A phenylalanine on a helix, with an isoleucine and a leucine nearby, marks this site on an HPr domain-containing protein from Eubacteriales. The binder is a nanobody, numbered here sequentially along its chain rather than by an antibody scheme. Every structure is a prediction, and computation, not measurement, decides whether a change strengthens, weakens or maintains binding.

Target sequence: MQSFKFIVKDPVGFHARPVSKLVQEALAFQSNITLKFFDTSVNLKSIFSVLALAVPTNSQIEIIVDGIDEASAIDHLKKILESL

Starting nanobody: QVQLQESGGGLEQAGDSLRLSCAASGLTFSNAIMGWFRQAPGKEREFVAYINLIDGSTYYTNSVKGRFTISRDNAKNTVYLQMNSLKPEDTAVYYCAREDYYRTGGRVTTIIYWGQGTQVTVSS

Predicted complex (target, then binder):
């Protein structure tokens, strides 16, 4: 199990376009992938569950990855989040 | 595959009401959510509302809470967006979306379907 923290820098927050891209990239991995925001955790493979969190700009999230391809998933998701 | 057909868009005055419909057809899974996104000119597509087709729970973006209501008719495979107290800021193309879930080998897989969009224009 590996994890990393990220601060949402998009001025609109975690809106539909970046969330859709991030979720689509996450679906490629076999690992379980969890997005944590405060006390709430959601499956990062569910675009609508992530949208319901309404993560605002300048908020810290944590991505938790657990599975056989977790190292590859962590590396890829970091790059995707930085490029959004 | 799944096809989504929106209807009910149009031109309204500020303060008026409008009801959008989205009918899903084709091979659908029972474990799904459906919702609405909108895209105003020059802006990115944004989340508006969704409903869980299993338990009926609903969620809204903050700017529409108290004004918009999403509902479903599972027998017709249709969701509705009732838009009350319309504002010029609600002007956008409204897209229906559906997310189906299924499990393959202990892994959750999802598929997203999009409608073609319906124009909603609100004059002041």
């Amino acid at each position: 199990m590996q994890s990393f923290k990220f601060i949402v820098k998009d001025p609109v927050g975690f809106h539909a376009r970046p969330v859709s891209k991030l979720v689509q990239e996450a679906l490629a991995f076999q690992s379980n992938i969890t997005l944590k925001f405060f006390d709430t955790s959601v499956n990062l493979k569910s675009i609508f569950s992530v949208l319901a969190l309404a993560v605002p700009t300048n908020s810290q999230i944590e991505i938790i990855v657990d599975g056989i391809d977790e190292a590859s998933a962590i590396d890829h998701l970091k790059k995707i989040l930085e490029s959004l | 595959q799944v096809q989504l057909q929106e209807s009910g868009g149009g031109l309204e005055q500020a303060g008026d009401s409008l009801r959008l419909s989205c009918a899903a057809s084709g091979l659908t899974f029972s474990n799904a959510i459906m919702g609405w996104f909108r895209q105003a000119p020059g802006k990115e597509r944004e989340f508006v509302a969704y409903i869980n087709l299993i338990d009926g729970s609903t969620y809204y973006t903050n700017s529409v809470k108290g004004r918009f209501t999403i509902s479903r008719d599972n027998a017709k495979n249709t969701v509705y967006l009732q838009m009350n107290s319309l504002k010029p800021e609600d002007t956008a193309v409204y897209y229906c979306a559906r997310e189906d879930y299924y499990r393959t080998g202990g892994r959750v897989t999802t598929i997203i379907y999009w409608g073609q969009g319906t124009q909603v224009t609100v004059s002041s």

That phenylalanine is the target's Phe48. In the starting model, the nanobody surrounds it with Ile33 of CDR1, framework Phe37, Tyr50 of CDR2, and Ala97 and Glu99 of CDR3. To one side, the nanobody's framework Glu44 forms a salt bridge with target Arg17. Substitutions are always in the nanobody, and each design is built from and compared with the best design so far.

The first design changes Ile33 to Leu and Glu99 to Leu, and it ranks worse. Glu99 originally lies against target Ser46, Ile47 and Phe48 and hydrogen bonds to the backbone of the latter two. Leucine's side chain cannot make such bonds, which may be why the model finds no reliable binding arrangement, although the reshaped side chain at 33 could contribute.

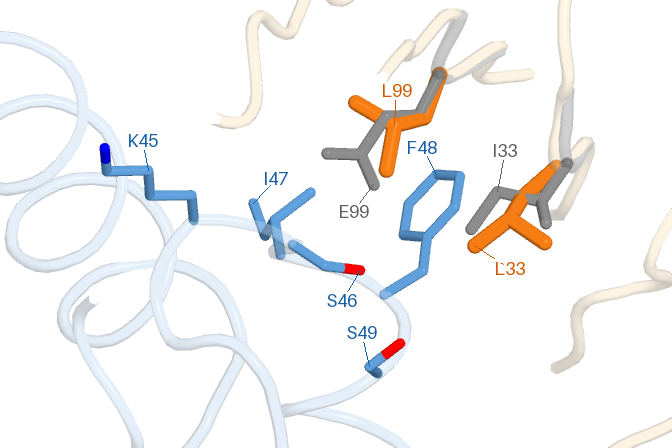
Glu99 to Leu and Ile33 to Leu, overlaid on the earlier pose near target Lys45 to Ser49, with old side chains gray, new ones orange and target residues blue. Here and below, any dashes link polar atoms that lie close in one sampled model; the text counts only contacts that most of the models share.

With Glu99 to Arg and Arg107 to Phe, both in CDR3, predicted affinity is lower. Arg107 had rested against target Gln30, but now the whole placement is uncertain. Backbone NH groups at the start of a helix welcome an acceptor such as carboxylate, so a positively charged donor at 99 plausibly suits Ile47 and Phe48 poorly. The two substitutions cannot be separated, and neither is kept.

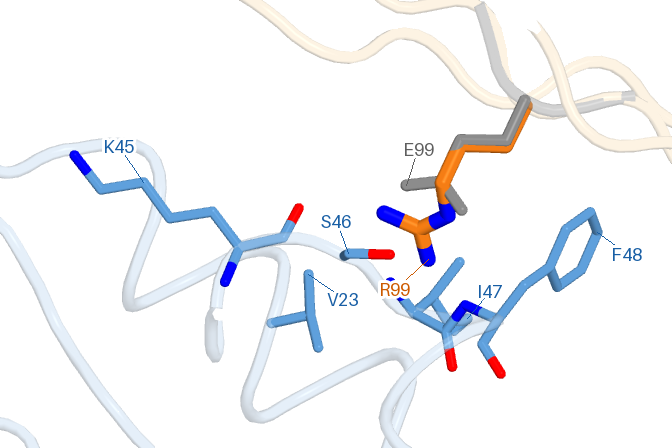
Glu99 to Arg, overlaid on the earlier pose beside target Ser46, Ile47 and Phe48.

Ile33 to Thr, paired with Asn52 to Arg in CDR2, ranks higher. The smaller threonine still touches target Phe48, and Arg52 grazes target Ser49, whereas the asparagine had no consistent partner. Nearby contacts rearrange: the nanobody's Phe47 reaches Phe48, and its Thr110 meets target Lys45. Glu99 gains a hydrogen bond to Ser46 while giving up its bond to the Phe48 backbone and its packing against Ile47. Either substitution could be responsible, and both are carried forward.

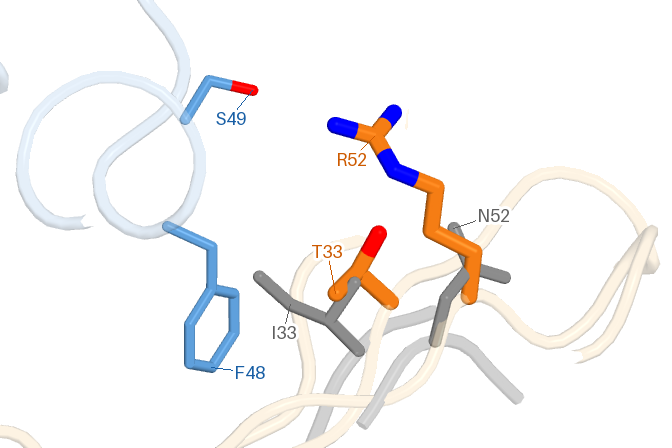
Ile33 to Thr and Asn52 to Arg, with target Phe48 and Ser49.

Combining Glu99 to Ile with Thr110 to Trp is predicted to diminish binding greatly. Glu99 had been bonding to target Ser46 and the Ile47 backbone, and Thr110, also in CDR3, to the backbone of target Lys45. Both polar side chains give way to hydrophobic ones, and no convincing complex emerges. Loss of this cluster of hydrogen bonds is a likely cause.

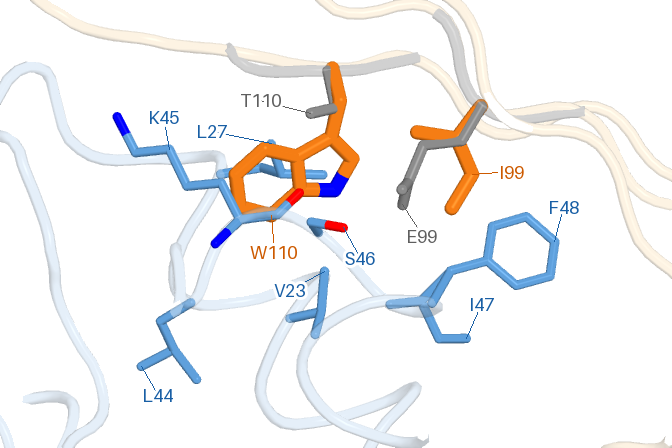
Thr110 to Trp and Glu99 to Ile, overlaid on the earlier pose near target Leu27 and Leu44 to Phe48.

The design with Gly35 to Val and Glu99 to Phe ranks far lower. Gly35, in CDR1, only just reaches target Phe48, so a side chain there may crowd the ring. Meanwhile, phenylalanine at 99 cannot replace the glutamate's hydrogen bonds. Either could explain why the nanobody has no dependable position on the target.

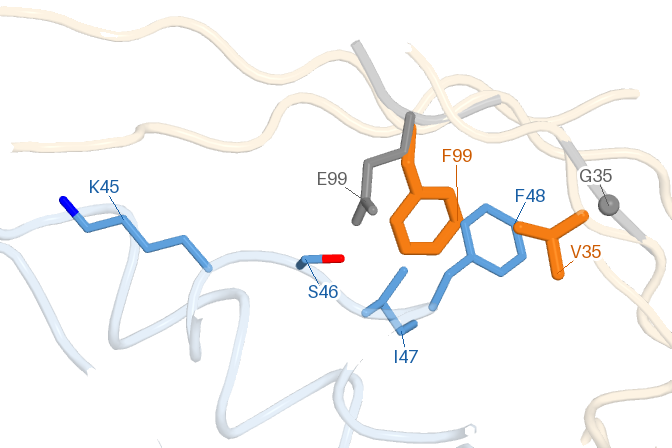
Glu99 to Phe and Gly35 to Val, overlaid on the earlier pose around target Ser46, Ile47 and Phe48.

For Val108 to Thr, alone in CDR3, predicted binding is stronger. The valine's backbone had hydrogen bonded to target Lys45. The threonine only brushes target Asn32, Asn43 and Lys45, but its neighbor Arg107 gains a hydrogen bond to the backbone of target Gln30. A hydroxyl in place of a methyl may suit these polar surroundings and let the loop settle differently. This becomes the best design so far.

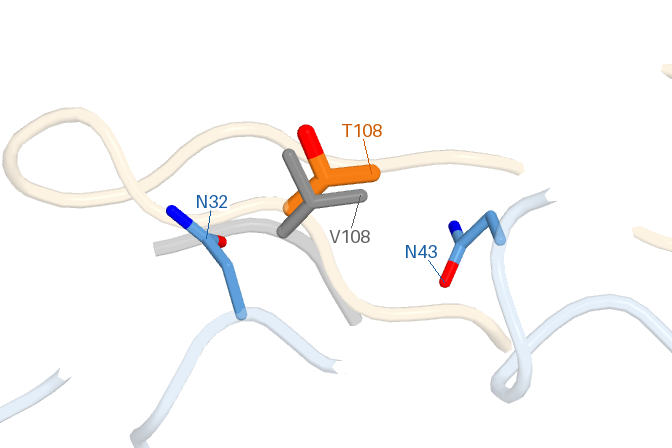
Val108 to Thr, beside target Asn32 and Asn43.

Changing Thr33 to Val gives a design that ranks far worse. Both residues contact target Phe48. Elsewhere, the nanobody's Glu44 loses a hydrogen bond to target His15, and the Thr108 backbone gains one to target Lys45. Because valine and threonine have nearly the same shape, the comparison points to the hydroxyl as valuable, although the contacts with the target do not reveal why. Thr33 stays.

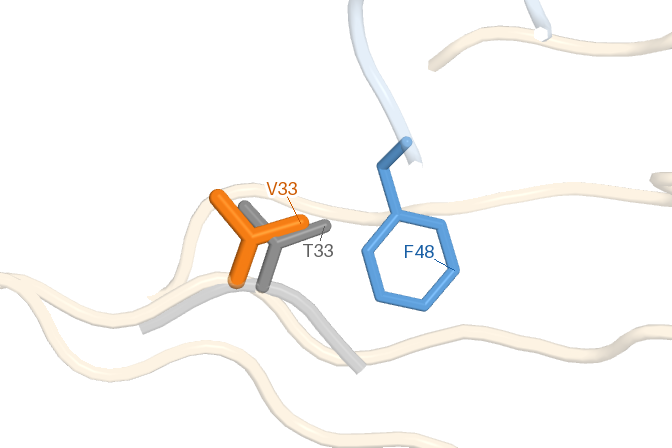
Thr33 to Val, next to target Phe48.

When Thr33 to Ile accompanies Thr110 to Tyr, the design ranks lower. Isoleucine still meets target Phe48. The tyrosine spreads across target Leu27, Asn43, Lys45 and Ser46 and hydrogen bonds to Asn43, but Thr110's bond to the Lys45 backbone is gone. So are the bonds from nanobody Glu44 to His15 and from Tyr101 to Ser46. A broader footprint does not guarantee an improvement, although losing the hydroxyl at 33 could itself account for the decline.

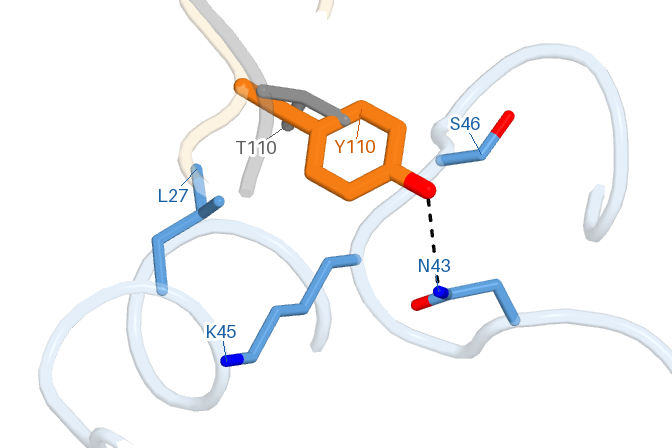
Thr110 to Tyr, among target Leu27, Asn43, Lys45 and Ser46.

Ile54 to Ser in CDR2, together with Ile112 to Leu in CDR3, is predicted to boost binding. Position 54 has no lasting target contact before or after, and Leu112 lies against target Ile47 just as the isoleucine did. Arg107 even loses its bond to the target's Gln30 backbone. Leucine may fit its hydrophobic partner more comfortably, or serine may suit a position away from the interface, but the contacts do not settle it. Both substitutions are kept.

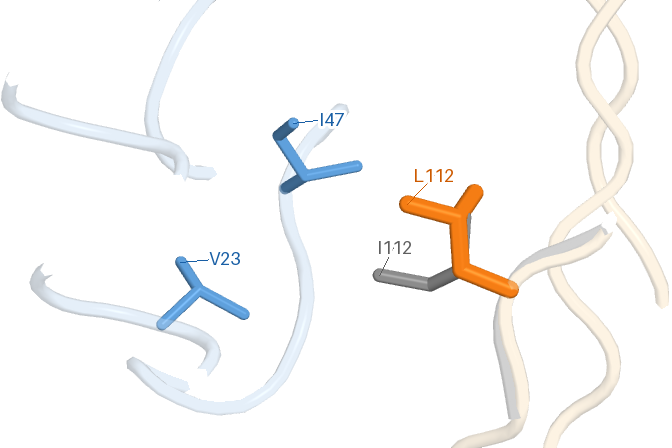
Ile112 to Leu, with target Val23 and Ile47.

Predicted affinity is much lower with Glu99 to Asn and Thr108 to His. Before the change, Glu99 bonds to target Ser46 and Ile47, and the Thr108 backbone to target Lys45. Afterward, the model cannot place the nanobody with confidence. Asparagine is polar but shorter than glutamate and uncharged, so polarity alone may be insufficient at 99. The bulkier histidine could also disturb the loop.

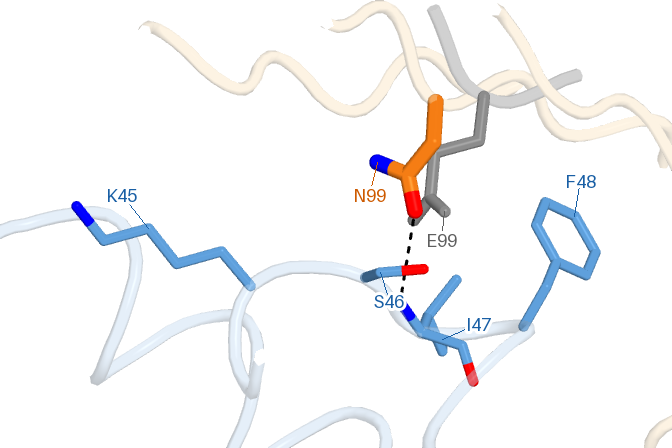
Glu99 to Asn, near target Lys45, Ser46, Ile47 and Phe48.

The single CDR3 substitution Thr109 to Ile ranks much worse. Threonine makes only glancing contact with target Leu27 and Lys45, and isoleucine holds no stable contact at all. So small a difference at the interface hardly explains so large a drop. Perhaps the threonine helps shape the loop that presents Thr108 and Thr110.

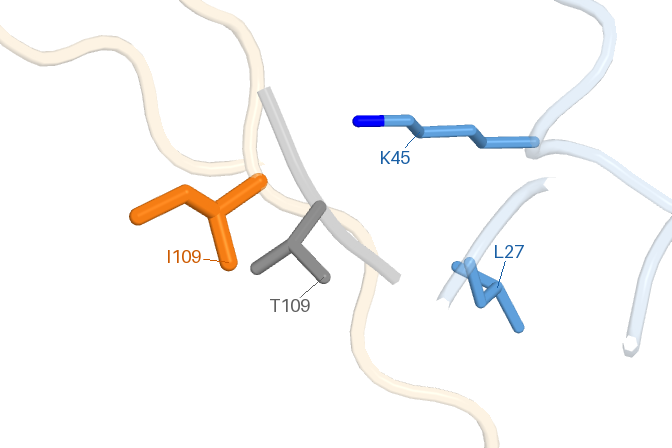
Thr109 to Ile, with target Leu27 and Lys45.

A design carrying Thr104 to Tyr and Ile111 to Lys ranks better. Neither CDR3 position engages the target consistently, with the old residues or the new. The visible gain is at nanobody Thr110, which now also leans on target Ser46. An indirect effect on the loop's conformation is plausible, though it cannot be assigned to either substitution. The pair joins the best design so far.

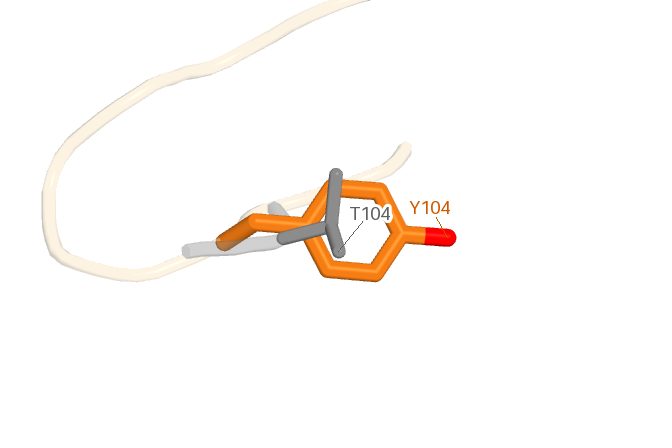
Thr104 to Tyr, with no target residue close enough to be drawn.

With Gly35 to Ser and Thr108 to Ala, predicted binding is far weaker. In the best design so far, the Thr108 backbone hydrogen bonds to target Asn32, and Gly35 sits at the edge of target Phe48. The variant yields no trustworthy complex. Alanine can in principle make the same backbone bond, so the trouble may be an altered loop shape, or too little room for even a serine at 35.

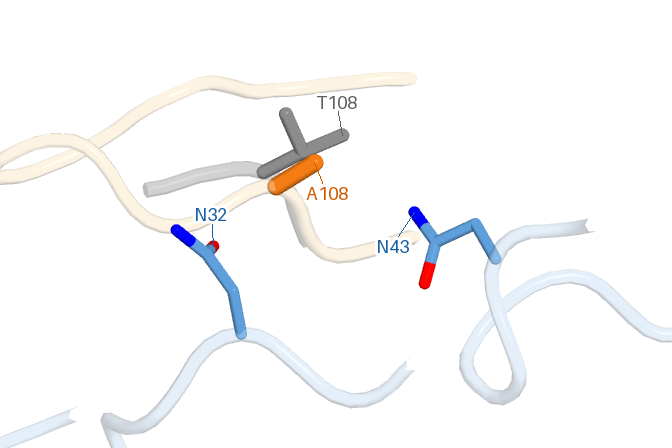
Thr108 to Ala, overlaid on the earlier pose beside target Asn32 and Asn43.

Gly35 to Pro, by itself, is predicted to diminish binding sharply. The glycine's light contact with target Phe48 gives way to an uncertain placement of the whole nanobody, and here position 35 alone is responsible. Proline adds bulk, restricts the backbone and removes an NH group, so it could harm the nanobody's fold as well as crowd the target's ring.

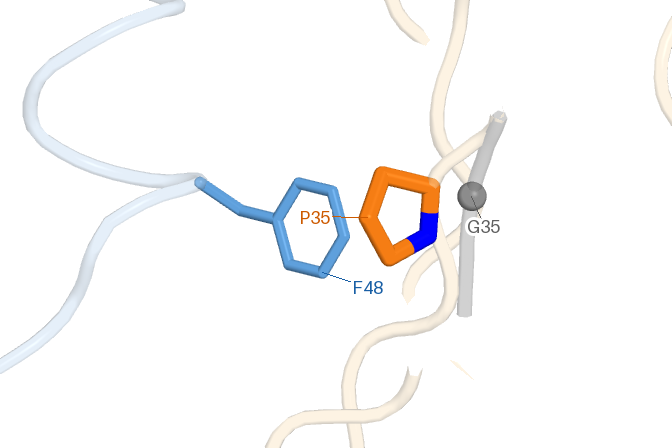
Gly35 to Pro, overlaid on the earlier pose next to target Phe48.

The combination of Thr33 to Pro and Tyr50 to His ranks far lower. Both new residues touch target Phe48, but the smaller histidine lacks the tyrosine's contact with target Ala52, and the nanobody shifts. Its Glu44 trades packing on target Arg17 for Val12, its Phe37 leaves Ala16, and its Thr110 loses the bond to the Lys45 backbone. New contacts from nanobody Phe47 to Ala52 and from Glu99 to Ile47 apparently do not compensate. Either substitution might cause the shift.

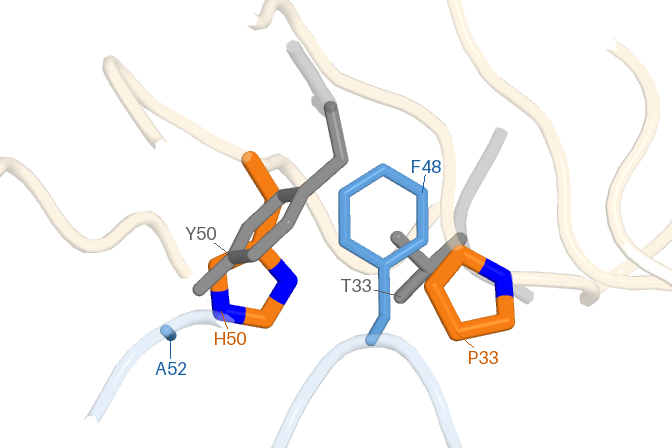
Tyr50 to His and Thr33 to Pro, with target Phe48 and Ala52.

For Gly35 to Met with Gly106 to Ser, predicted affinity is much lower. Gly106, in CDR3, had used its backbone to hydrogen bond to target Asn32, and serine may disfavor the conformation this requires. Methionine puts a long side chain where Gly35 lay close to target Phe48. As with every other replacement tried at 35, no reliable binding arrangement is found.

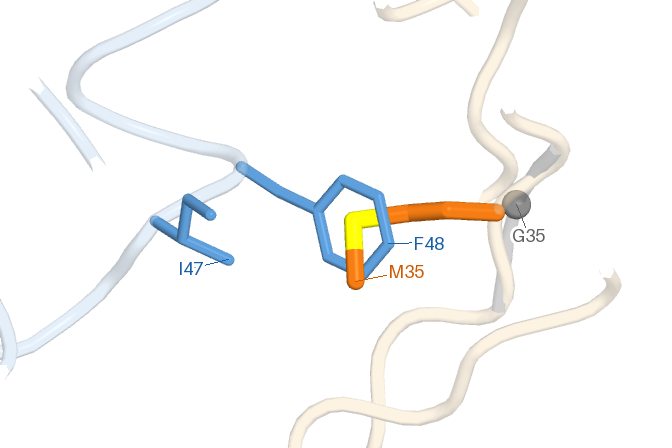
Gly35 to Met, overlaid on the earlier pose near target Ile47 and Phe48.

Phe29 to Leu and Thr33 to Tyr, both in CDR1, give a design that ranks far worse. Position 29 stays clear of any regular target contact, and Tyr33 touches target Phe48 as the threonine did, so the contacts offer little explanation. Tyrosine's hydroxyl sits much farther from the backbone and may be unable to stand in for threonine's. Losing Phe29 could also loosen the loop's internal packing.

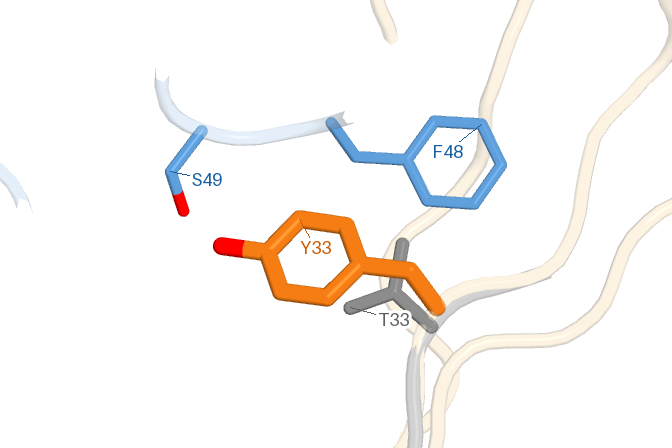
Thr33 to Tyr, beside target Phe48 and Ser49.

The best design overall carries Ile33 to Thr, Asn52 to Arg, Ile54 to Ser, Thr104 to Tyr, Val108 to Thr, Ile111 to Lys and Ile112 to Leu. It ranks far higher than the starting nanobody, and its interface is modelled with confidence.

Final nanobody: QVQLQESGGGLEQAGDSLRLSCAASGLTFSNATMGWFRQAPGKEREFVAYIRLSDGSTYYTNSVKGRFTISRDNAKNTVYLQMNSLKPEDTAVYYCAREDYYRYGGRTTTKLYWGQGTQVTVSS

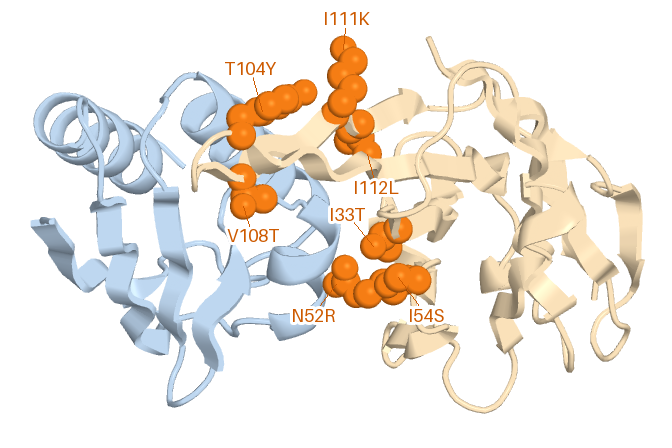
The final complex, with the target pale blue, the nanobody pale orange and side chains that differ from the start as orange spheres.

The predictions favor a binder that cradles target Phe48 and the neighboring Leu51 and Ala52 with aromatic side chains, here Phe37, Phe47, Tyr50 and Tyr59, although of these only Tyr50 is varied. Beside the ring they favor a small, polar threonine at binder position 33 and glycine at 35. Leucine at 112 covers target Ile47.

Around this hydrophobic core, the models favor polar partners. Binder Glu99 bonds to target Ser46 and the Ile47 backbone, and every design replacing it ranks lower, though always with a second substitution present. Binder Glu44 pairs with target Arg17 and His15. In CDR3, the preferred residues are threonines at 108, 109 and 110 and glycine at 106, with the backbones of 106 and 108 bonding to target Asn32 and Thr110 to the backbone of target Lys45.

The predictions argue against adding a side chain at 35, giving up the carboxylate at 99, or trading the threonines at 33 and 109 for hydrophobic residues, even ones of similar shape.